# A nanobody against a Flavobacteriaceae toxin

The starting design was a nanobody that sat across the strand and helix surfaces of a toxin from Flavobacteriaceae.

Target sequence: MSKYVLAQEAENDIEEIFEFGEYKFGKAQAISYLIQMEEYFVLLAENPGIGKKRNEIKEGLFSLPYVSHIIFYRILENHIRIVRVLYGGRDLVRFLK

Starting nanobody: QLQLVESGGGLVQAGGSLRLSCTASGSAQVMGWFRQGPGKEREFVASIRRLLLLTYYADSVKGRFTISRDNAKNTLYLQMNSLKSEDTAVYYCAASELAGREDDFDHWGKGTRVTVSS

The predicted pose of the binder on its target:
Amino acid sequence: MSKYVLAQEAENDIEEIFEFGEYKFGKAQAISYLIQMEEYFVLLAENPGIGKKRNEIKEGLFSLPYVSHIIFYRILENHIRIVRVLYGGRDLVRFLK
Amino acid sequence: QLQLVESGGGLVQAGGSLRLSCTASGSAQVMGWFRQGPGKEREFVASIRRLLLLTYYADSVKGRFTISRDNAKNTLYLQMNSLKSEDTAVYYCAASELAGREDDFDHWGKGTRVTVSS
């Protein structure tokens, strides 16, 4: 397994992360942060079991920390689906609802 | 299936510019351009990821070609400047619905011909 796809909500999350990073730290820093994040998506696609099981939030959900964010994903037959990228752990209640 | 339709090919003099377009029938995680010159194998030109519009270029076109995409329109572009006779080729739009370390472009357009005259 070596492929990933982004859910629309994850794309929205990443856009917000980029906009905040660009505003606070400048464009170059924001781009670098997200290039490295994409490398984590590739690592997860190649090694989907390295994340933490999060069945207490939703069945089949996994998570992996990335700096100040948490990547949430699902493992599918031949790829992973990045479902959310959320700041810290504060937004976990949103998944429970 | 994802459909890709190229346009914008034509005849241009060396040193000139040309812009290619490719409209996709749906979204893809990676889109790119390949080209095949007369008697040559198809070669990578450039790719762009949906994520942050990250771009990658073949060494032979860096600084001269610019790839871009409009995710809202599912449209891919290739701006080709400072064209050379060796850029003469059929240019193919390609896409992958999934992303990874190596991109498996599994959707292809029919190509658009670019001829660079001296």
């Amino acid at each position: 397994m070596s492929k990933y796809v982004l859910a629309q909500e994850a794309e929205n999350d990443i856009e917000e992360i980029f906009e905040f990073g660009e505003y606070k730290f400048g464009k170059a820093q924001a781009i670098s942060y997200l290039i490295q994040m994409e490398e984590y998506f590739v690592l997860l696609a190649e090694n989907p079991g390295i994340g933490k099981k999060r069945n207490e939030i939703k069945e089949g959900l996994f998570s992996l920390p990335y700096v100040s964010h948490i990547i949430f994903y699902r493992i599918l037959e031949n790829h992973i689906r990045i479902v959310r990228v959320l700041y810290g752990g504060r937004d976990l209640v949103r998944f429970l609802k | 299936q994802l459909q890709l339709v190229e346009s914008g090919g034509g005849l241009v003099q060396a040193g000139g510019s040309l812009r290619l377009s490719c409209t996709a029938s749906g979204s893809a995680q990676v889109m790119g351009w390949f080209r095949q010159g007369p008697g040559k194998e198809r070669e990578f030109v450039a790719s762009i990821r949906r994520l942050l519009l990250l771009t990658y270029y073949a060494d032979s076109v860096k600084g001269r070609f610019t790839i871009s995409r409009d995710n809202a329109k599912n449209t891919l572009y290739l701006q080709m400047n400072s064209l050379k006779s060796e850029d003469t080729a059929v240019y193919y739009c390609a896409a992958s619905e999934l992303a990874g370390r190596e991109d498996d472009f599994d959707h292809w357009g029919k190509g658009t011909r670019v001829t660079v005259s001296s």

Numbering is sequential along each chain and follows no antibody scheme. Binder residues 49 to 54 lay mainly against the target's helices, where leucines met hydrophobic side chains and arginines paired with glutamates. Binder residues 98 to 104 lay beside the strand running from target Lys3 to Leu6.

All structures and binding effects described here were predicted by computation, not measured. Each mutant was made from the best design so far, called the parent, and compared with it.

## 1. Ala99Gly/Gly100Asp

Binder Ala99 rested on target Tyr4 and shared a backbone hydrogen bond with it, while Gly100 grazed target Ser2, Lys3, Tyr4 and Val42. The Ala99Gly/Gly100Asp mutant's predicted affinity was far lower than the parent's. No reliable pose emerged. Glycine may have loosened the backbone pairing, or aspartate may have lacked room.

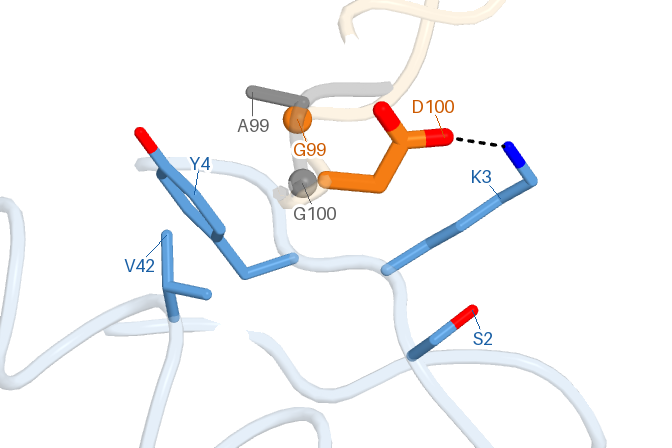
Ala99Gly/Gly100Asp, with old side chains in gray, new ones in orange, and target Ser2, Lys3, Tyr4 and Val42 in blue. Only one of the repeated predictions is pictured each time, with dashes for its possible hydrogen bonds; some don't hold up in repeat predictions, and the text doesn't count them.

## 2. Arg49His/Leu54Val/Gly100Asp

Binder Arg49 formed a salt bridge with target Glu38, Leu54 leaned on target Ile35, and Gly100 skimmed the strand. In this mutant, the modelled interaction was greatly weakened. Its contacts could not be assigned. Shorter side chains may have lost their reach, although the recurrence of Gly100Asp also made that mutation suspect.

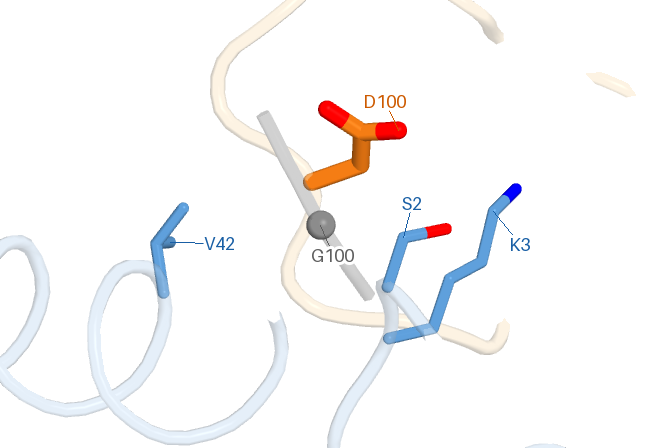
Gly100Asp beside target Ser2, Lys3 and Val42.

## 3. Gly100Asp/Asp103Tyr

Binder Gly100 and Asp103 made only glancing contacts, both including target Lys3. For predicted binding, Gly100Asp/Asp103Tyr was strongly detrimental. The nanobody could not be placed with confidence. Since neither original residue had much contact to lose, the new side chains probably introduced crowding or altered the loop's shape.

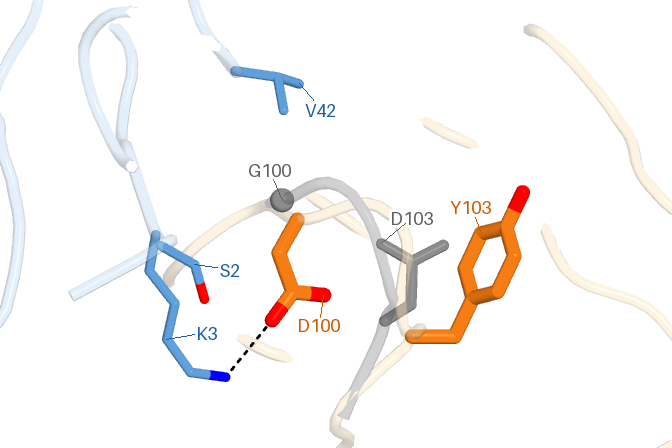
Gly100Asp/Asp103Tyr with target Ser2, Lys3 and Val42.

## 4. Leu52Tyr/Arg101Glu

Binder Leu52 lay against target Phe18 and Leu34, while Arg101 touched target Val42 and paired with Glu46. Computationally, the binder carrying Leu52Tyr/Arg101Glu bound less well than the parent. Its position was uncertain. Reversing the charge opposite target Glu46 plausibly turned attraction into repulsion, though the tyrosine may also have contributed.

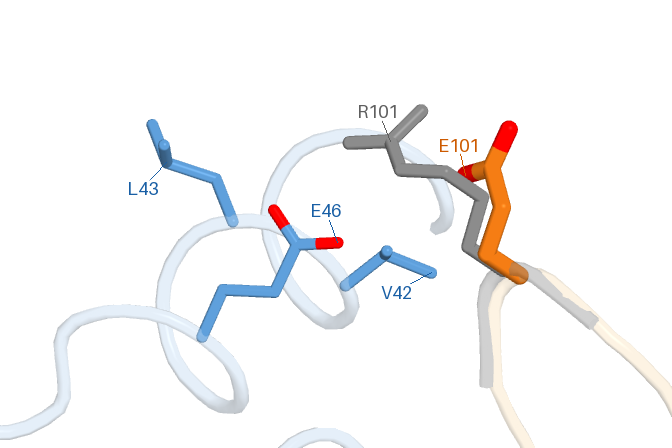
Arg101Glu with target Val42, Leu43 and Glu46.

## 5. Leu53Gly/Ala99Gly/Asp103Asn

Binder Leu53 had no lasting target contact, Ala99 paired with target Tyr4, and Asp103 brushed target Lys3. This mutant's computed affinity fell far below the parent's. No dependable complex was obtained. Glycine widens the range of backbone conformations, so two new glycines may have made the binding loops costlier to order.

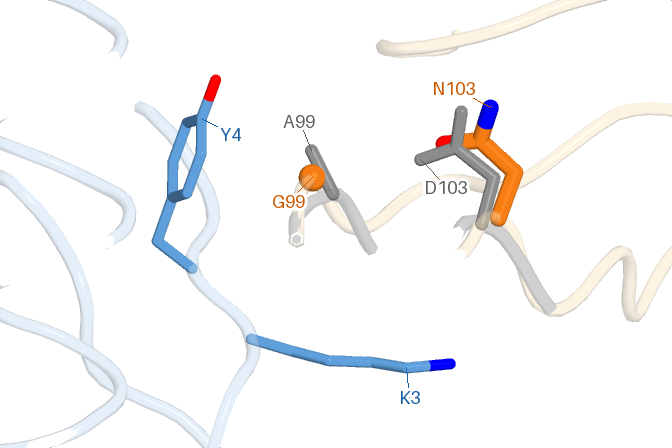
Ala99Gly/Asp103Asn beside target Lys3 and Tyr4.

## 6. Leu51Asp/Gly100Asp/Asp104Lys

Binder Leu51 nestled among target Leu6, Ile14, Glu38 and Phe41. Gly100 lay lightly on the strand, and Asp104 formed a salt bridge with target Lys3. In this mutant, the predicted interaction was severely weakened. The pose was unresolved, but chemistry suggested two liabilities besides Gly100Asp: a carboxylate in a largely hydrophobic site, and a lysine facing another lysine.

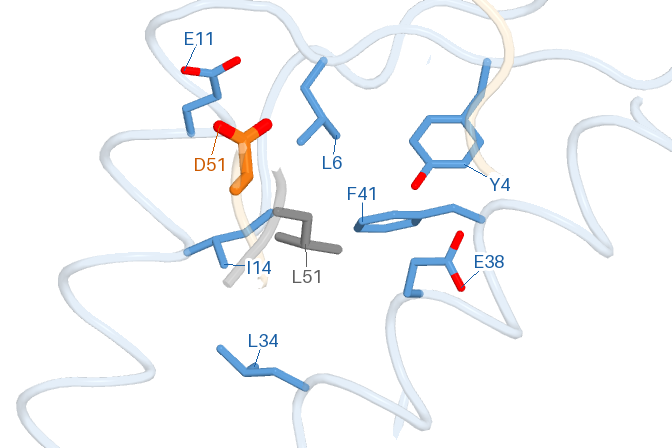
Leu51Asp, laid onto the parent's pose, among target Leu6, Ile14, Glu38 and Phe41.

## 7. Gln29Lys/Ala99Phe

Binder Gln29 and Ala99 touched adjacent target residues, Val5 and Tyr4 respectively. As far as modelled binding went, Gln29Lys/Ala99Phe was highly detrimental. No clear arrangement was found. A rigid aromatic ring may have disturbed the backbone pairing, or the new charge may have been poorly accommodated beside the valine.

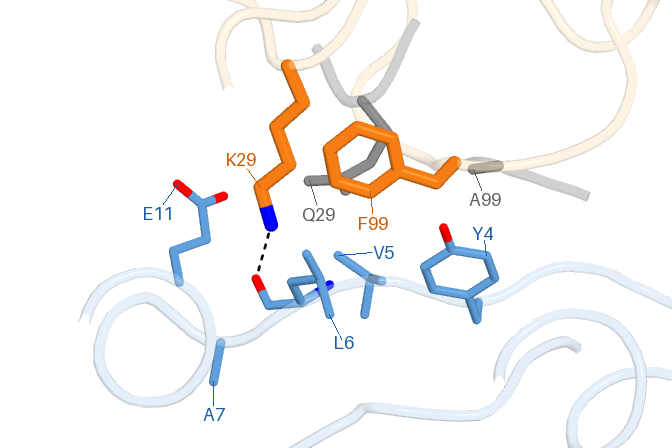
Gln29Lys/Ala99Phe with target Tyr4, Val5 and Leu6.

## 8. Leu52Val/Leu98Phe/Gly100Thr

Binder Leu52 contacted target Phe18 and Leu34, Leu98 rested against target Lys3 and His79, and Gly100 just reached the strand. Computationally, this mutant bound unfavorably compared with the parent. Without a trustworthy pose, the cause remained open. Positions 52 and 98 stayed hydrophobic, which pointed to side-chain shape or to the loss of glycine.

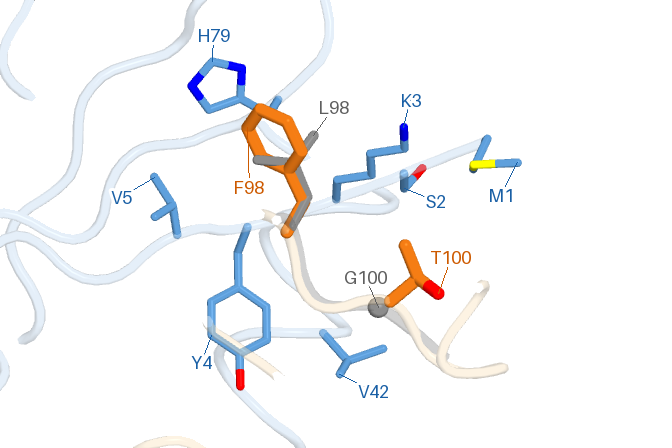
Leu98Phe/Gly100Thr near target Lys3, Tyr4, Val42 and His79.

## 9. Arg50His/Ala99Leu/Gly100Tyr

Binder Arg50 lay along target Glu11 in a salt bridge, while Ala99 bonded to target Tyr4 and Gly100 grazed it. The mutant's expected affinity was much lower than the parent's. Its contacts were undetermined. Mostly neutral histidine may have forfeited the ion pair, and enlarging two consecutive residues may have crowded the strand.

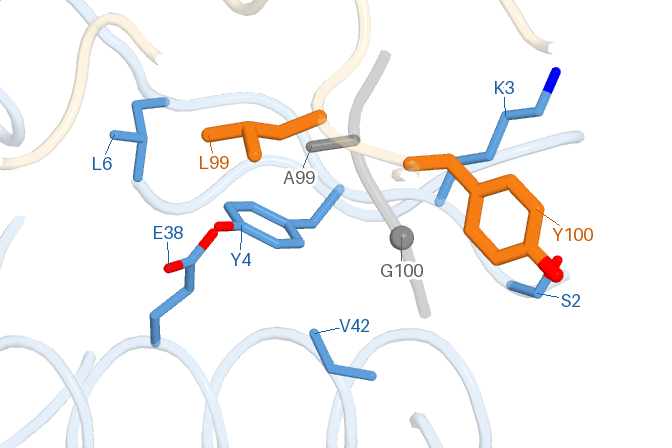
Ala99Leu/Gly100Tyr near target Lys3, Tyr4, Leu6 and Val42.

## 10. Arg49Asn/Arg50Lys/Leu51His

Binder Arg49 and Arg50 paired with target Glu38 and Glu11, and Leu51 occupied the patch around target Leu6 and Ile14. In this mutant, the computed interaction was weakened. No convincing pose resulted. Lysine conserved the charge at position 50, so the polar histidine and the lost charge at position 49 seemed likelier causes.

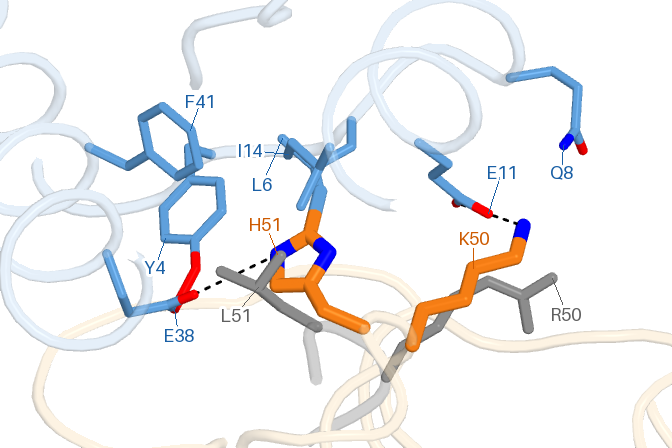
Arg50Lys/Leu51His with target Leu6, Gln8, Glu11 and Ile14.

## 11. Arg50Ser/Leu51Thr/Arg101Ile

Binder Arg50 and Arg101 bridged to target Glu11 and Glu46, while Leu51 covered the hydrophobic patch. For predicted binding, Arg50Ser/Leu51Thr/Arg101Ile was detrimental. The binding geometry was unclear. Removing two positive charges probably spoiled the match to this acidic surface, and threonine offered less nonpolar area than leucine.

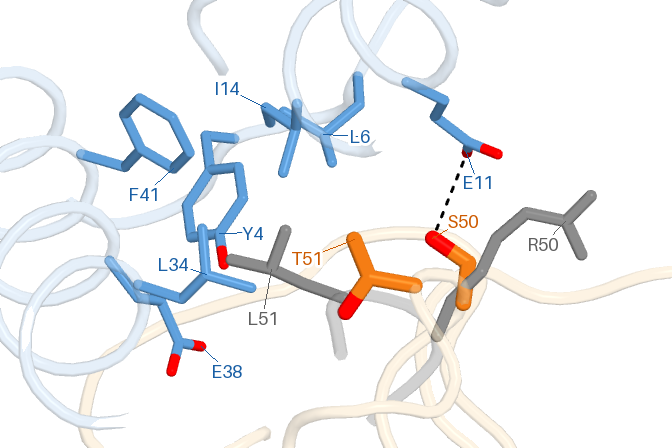
Arg50Ser/Leu51Thr with target Leu6, Glu11, Ile14 and Phe41.

## 12. Arg50Lys/Leu52Met/Ala99Leu

Binder Arg50 paired with target Glu11, Leu52 touched target Phe18 and Leu34, and Ala99 lay against target Tyr4. Computationally, this mutant bound far more favorably than the parent, which was still the starting design, and it became the new parent.

Lys50 kept the salt bridge and added a hydrogen bond to target Gln8. Met52 retained both hydrophobic partners and reached target Glu15. Leu99 preserved the contacts with target Tyr4 and extended to Leu6. Elsewhere, binder Leu51 exchanged target Glu38 for Glu11, and binder Arg49 lost its salt bridge.

Each mutation thus conserved its chemistry while finding another partner, which plausibly explained the gain, although none could be credited alone. Arg50Lys and Ala99Leu had both appeared in poorer mutants, so the accompanying changes evidently mattered.

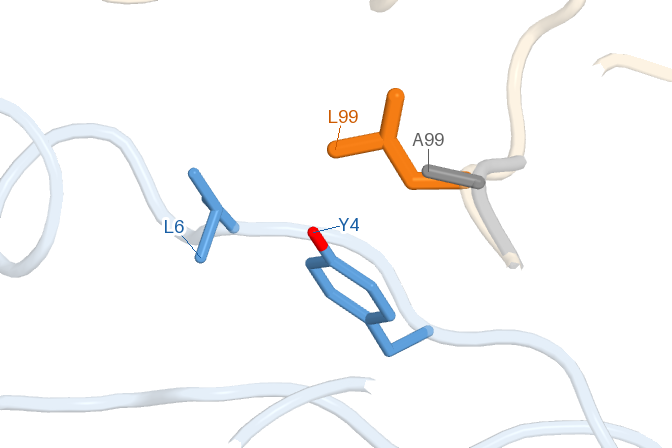
Ala99Leu beside target Tyr4 and Leu6.

## 13. Val30Ile/Arg49Lys

In the new parent, neither binder Val30 nor Arg49 held a persistent target contact. The Val30Ile/Arg49Lys mutant's predicted affinity was higher than the parent's, and both mutations were carried forward. Lys49 restored the salt bridge to target Glu38, while Ile30 made no stable contact and Leu99 lost its hold on target Leu6. The recovered ion pair was the likeliest reason, though an indirect effect of isoleucine remained possible.

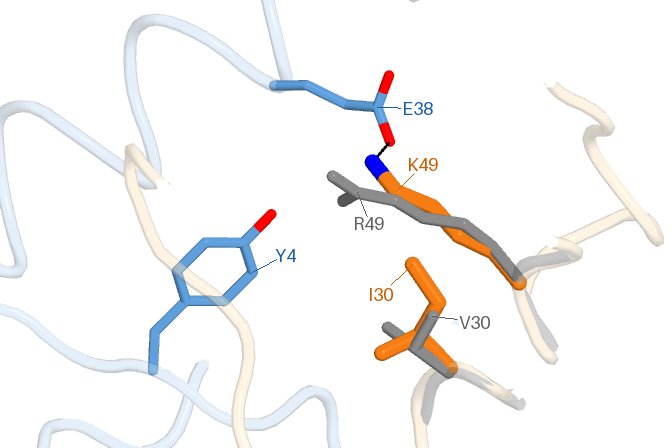
Val30Ile/Arg49Lys with target Tyr4 and Glu38.

## 14. Glu102Asp/Asp104Asn

Binder Glu102 made a backbone hydrogen bond to target Lys3, and Asp104 lay against that lysine in a salt bridge. In this mutant, the modelled interaction was essentially preserved, and the parent was retained. Asp102 kept the hydrogen bond, whereas Asn104 only brushed the lysine. That salt bridge therefore appeared to contribute little, as is common for ion pairs exposed to water.

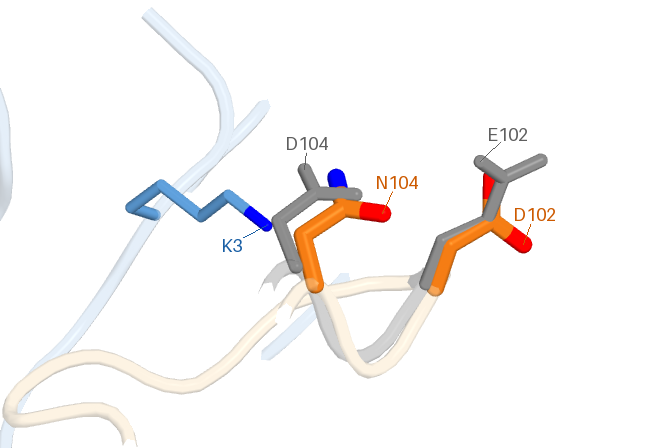
Glu102Asp/Asp104Asn beside target Lys3.

## 15. Leu99Arg/Gly100Asp/Arg101His

Binder Leu99 paired with target Tyr4, Gly100 skimmed the strand, and Arg101 engaged target Val42 and Glu46. As far as computed binding went, this combination was strongly detrimental. No pose could be trusted. Two new charges may have disrupted the strand pairing, and histidine was unlikely to sustain the salt bridge.

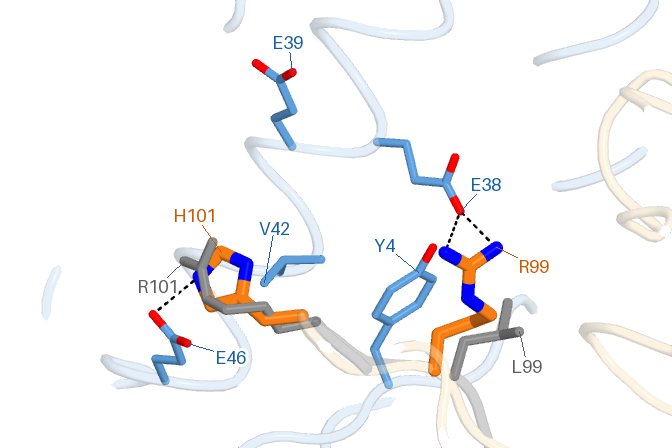
Leu99Arg/Arg101His with target Tyr4, Glu38, Val42 and Glu46.

## 16. Tyr56Glu/Leu98Ile

Binder Tyr56 lightly touched target Glu38, and Leu98 rested on target Lys3 and His79. Computationally, the binder carrying Tyr56Glu/Leu98Ile bound far less well than the parent. Ile98 kept target Lys3 but lost His79, and Glu56 found no regular partner. These modest changes hardly explained so large a decline, and repulsion between Glu56 and target Glu38 may have added to it.

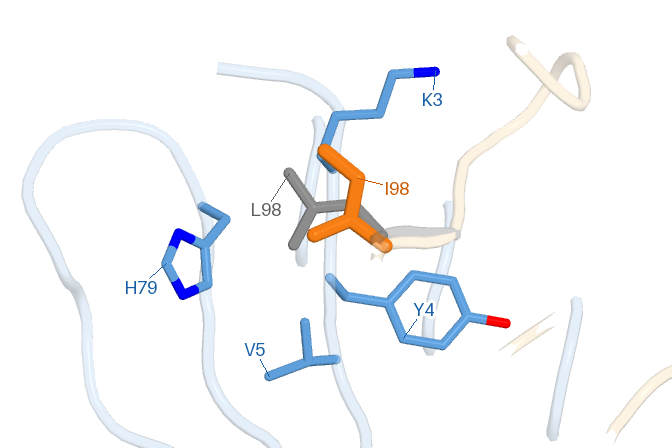
Leu98Ile with target Lys3, Tyr4, Val5 and His79.

## 17. Lys50Tyr/Leu99His/Arg101Lys

Binder Lys50 engaged target Gln8 and Glu11, Leu99 lay on target Tyr4, and Arg101 met target Val42 and Glu46. This mutant's predicted affinity was far below the parent's. Its placement was ambiguous. Tyrosine could not replace lysine's ion pair, which probably contributed, and the changes at positions 99 and 101 may also have impaired packing.

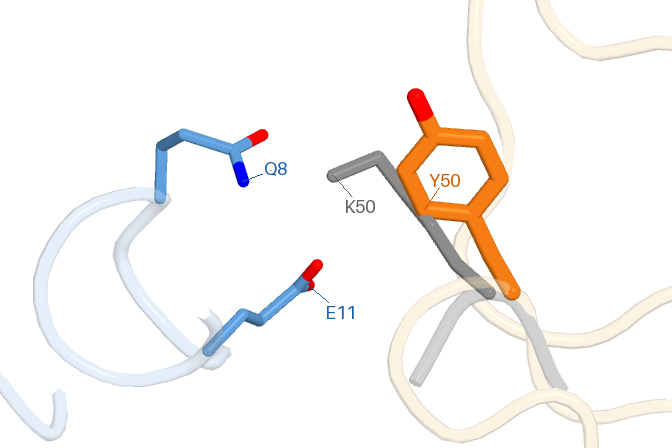
Lys50Tyr, laid onto the parent's pose, beside target Gln8 and Glu11.

## The resulting design and the target's preferences

The best design was mutant 13, which carried Val30Ile/Arg49Lys/Arg50Lys/Leu52Met/Ala99Leu. It was predicted to bind far better than the starting nanobody, with a confidently modelled interface.

Final sequence: QLQLVESGGGLVQAGGSLRLSCTASGSAQIMGWFRQGPGKEREFVASIKKLMLLTYYADSVKGRFTISRDNAKNTLYLQMNSLKSEDTAVYYCAASELLGREDDFDHWGKGTRVTVSS

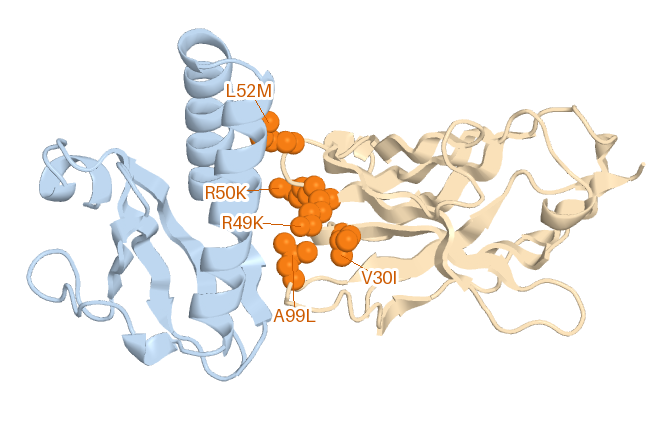
The final complex, with the target in pale blue, the binder in pale orange and the side chains that differ from the start as orange spheres.

On the helices, the predictions favored positive charges around a hydrophobic center. Binder Lys49, Lys50 and Arg101 paired with target Glu38, Glu11 and Glu46 respectively. Leu51 lay against target Leu6, Glu11 and Ile14, and Met52 against target Phe18.

Along the strand, they favored leucines at binder positions 98 and 99, the first touching target Lys3 and His79, the second pairing backbones with target Tyr4. Binder Gln29 contacted target Val5 and the Leu6 backbone, while Glu102 and Asp104 held target Lys3 and tolerated joint replacement by aspartate and asparagine.

The predictions disfavored mutants that replaced binder Gly100, Arg101 or Leu98, made position 51 polar, removed the positive charge at 49 or 50, or put glycine, an aromatic ring or arginine at 99. Because every mutant combined several mutations, these cautions remained inferences from recurring patterns.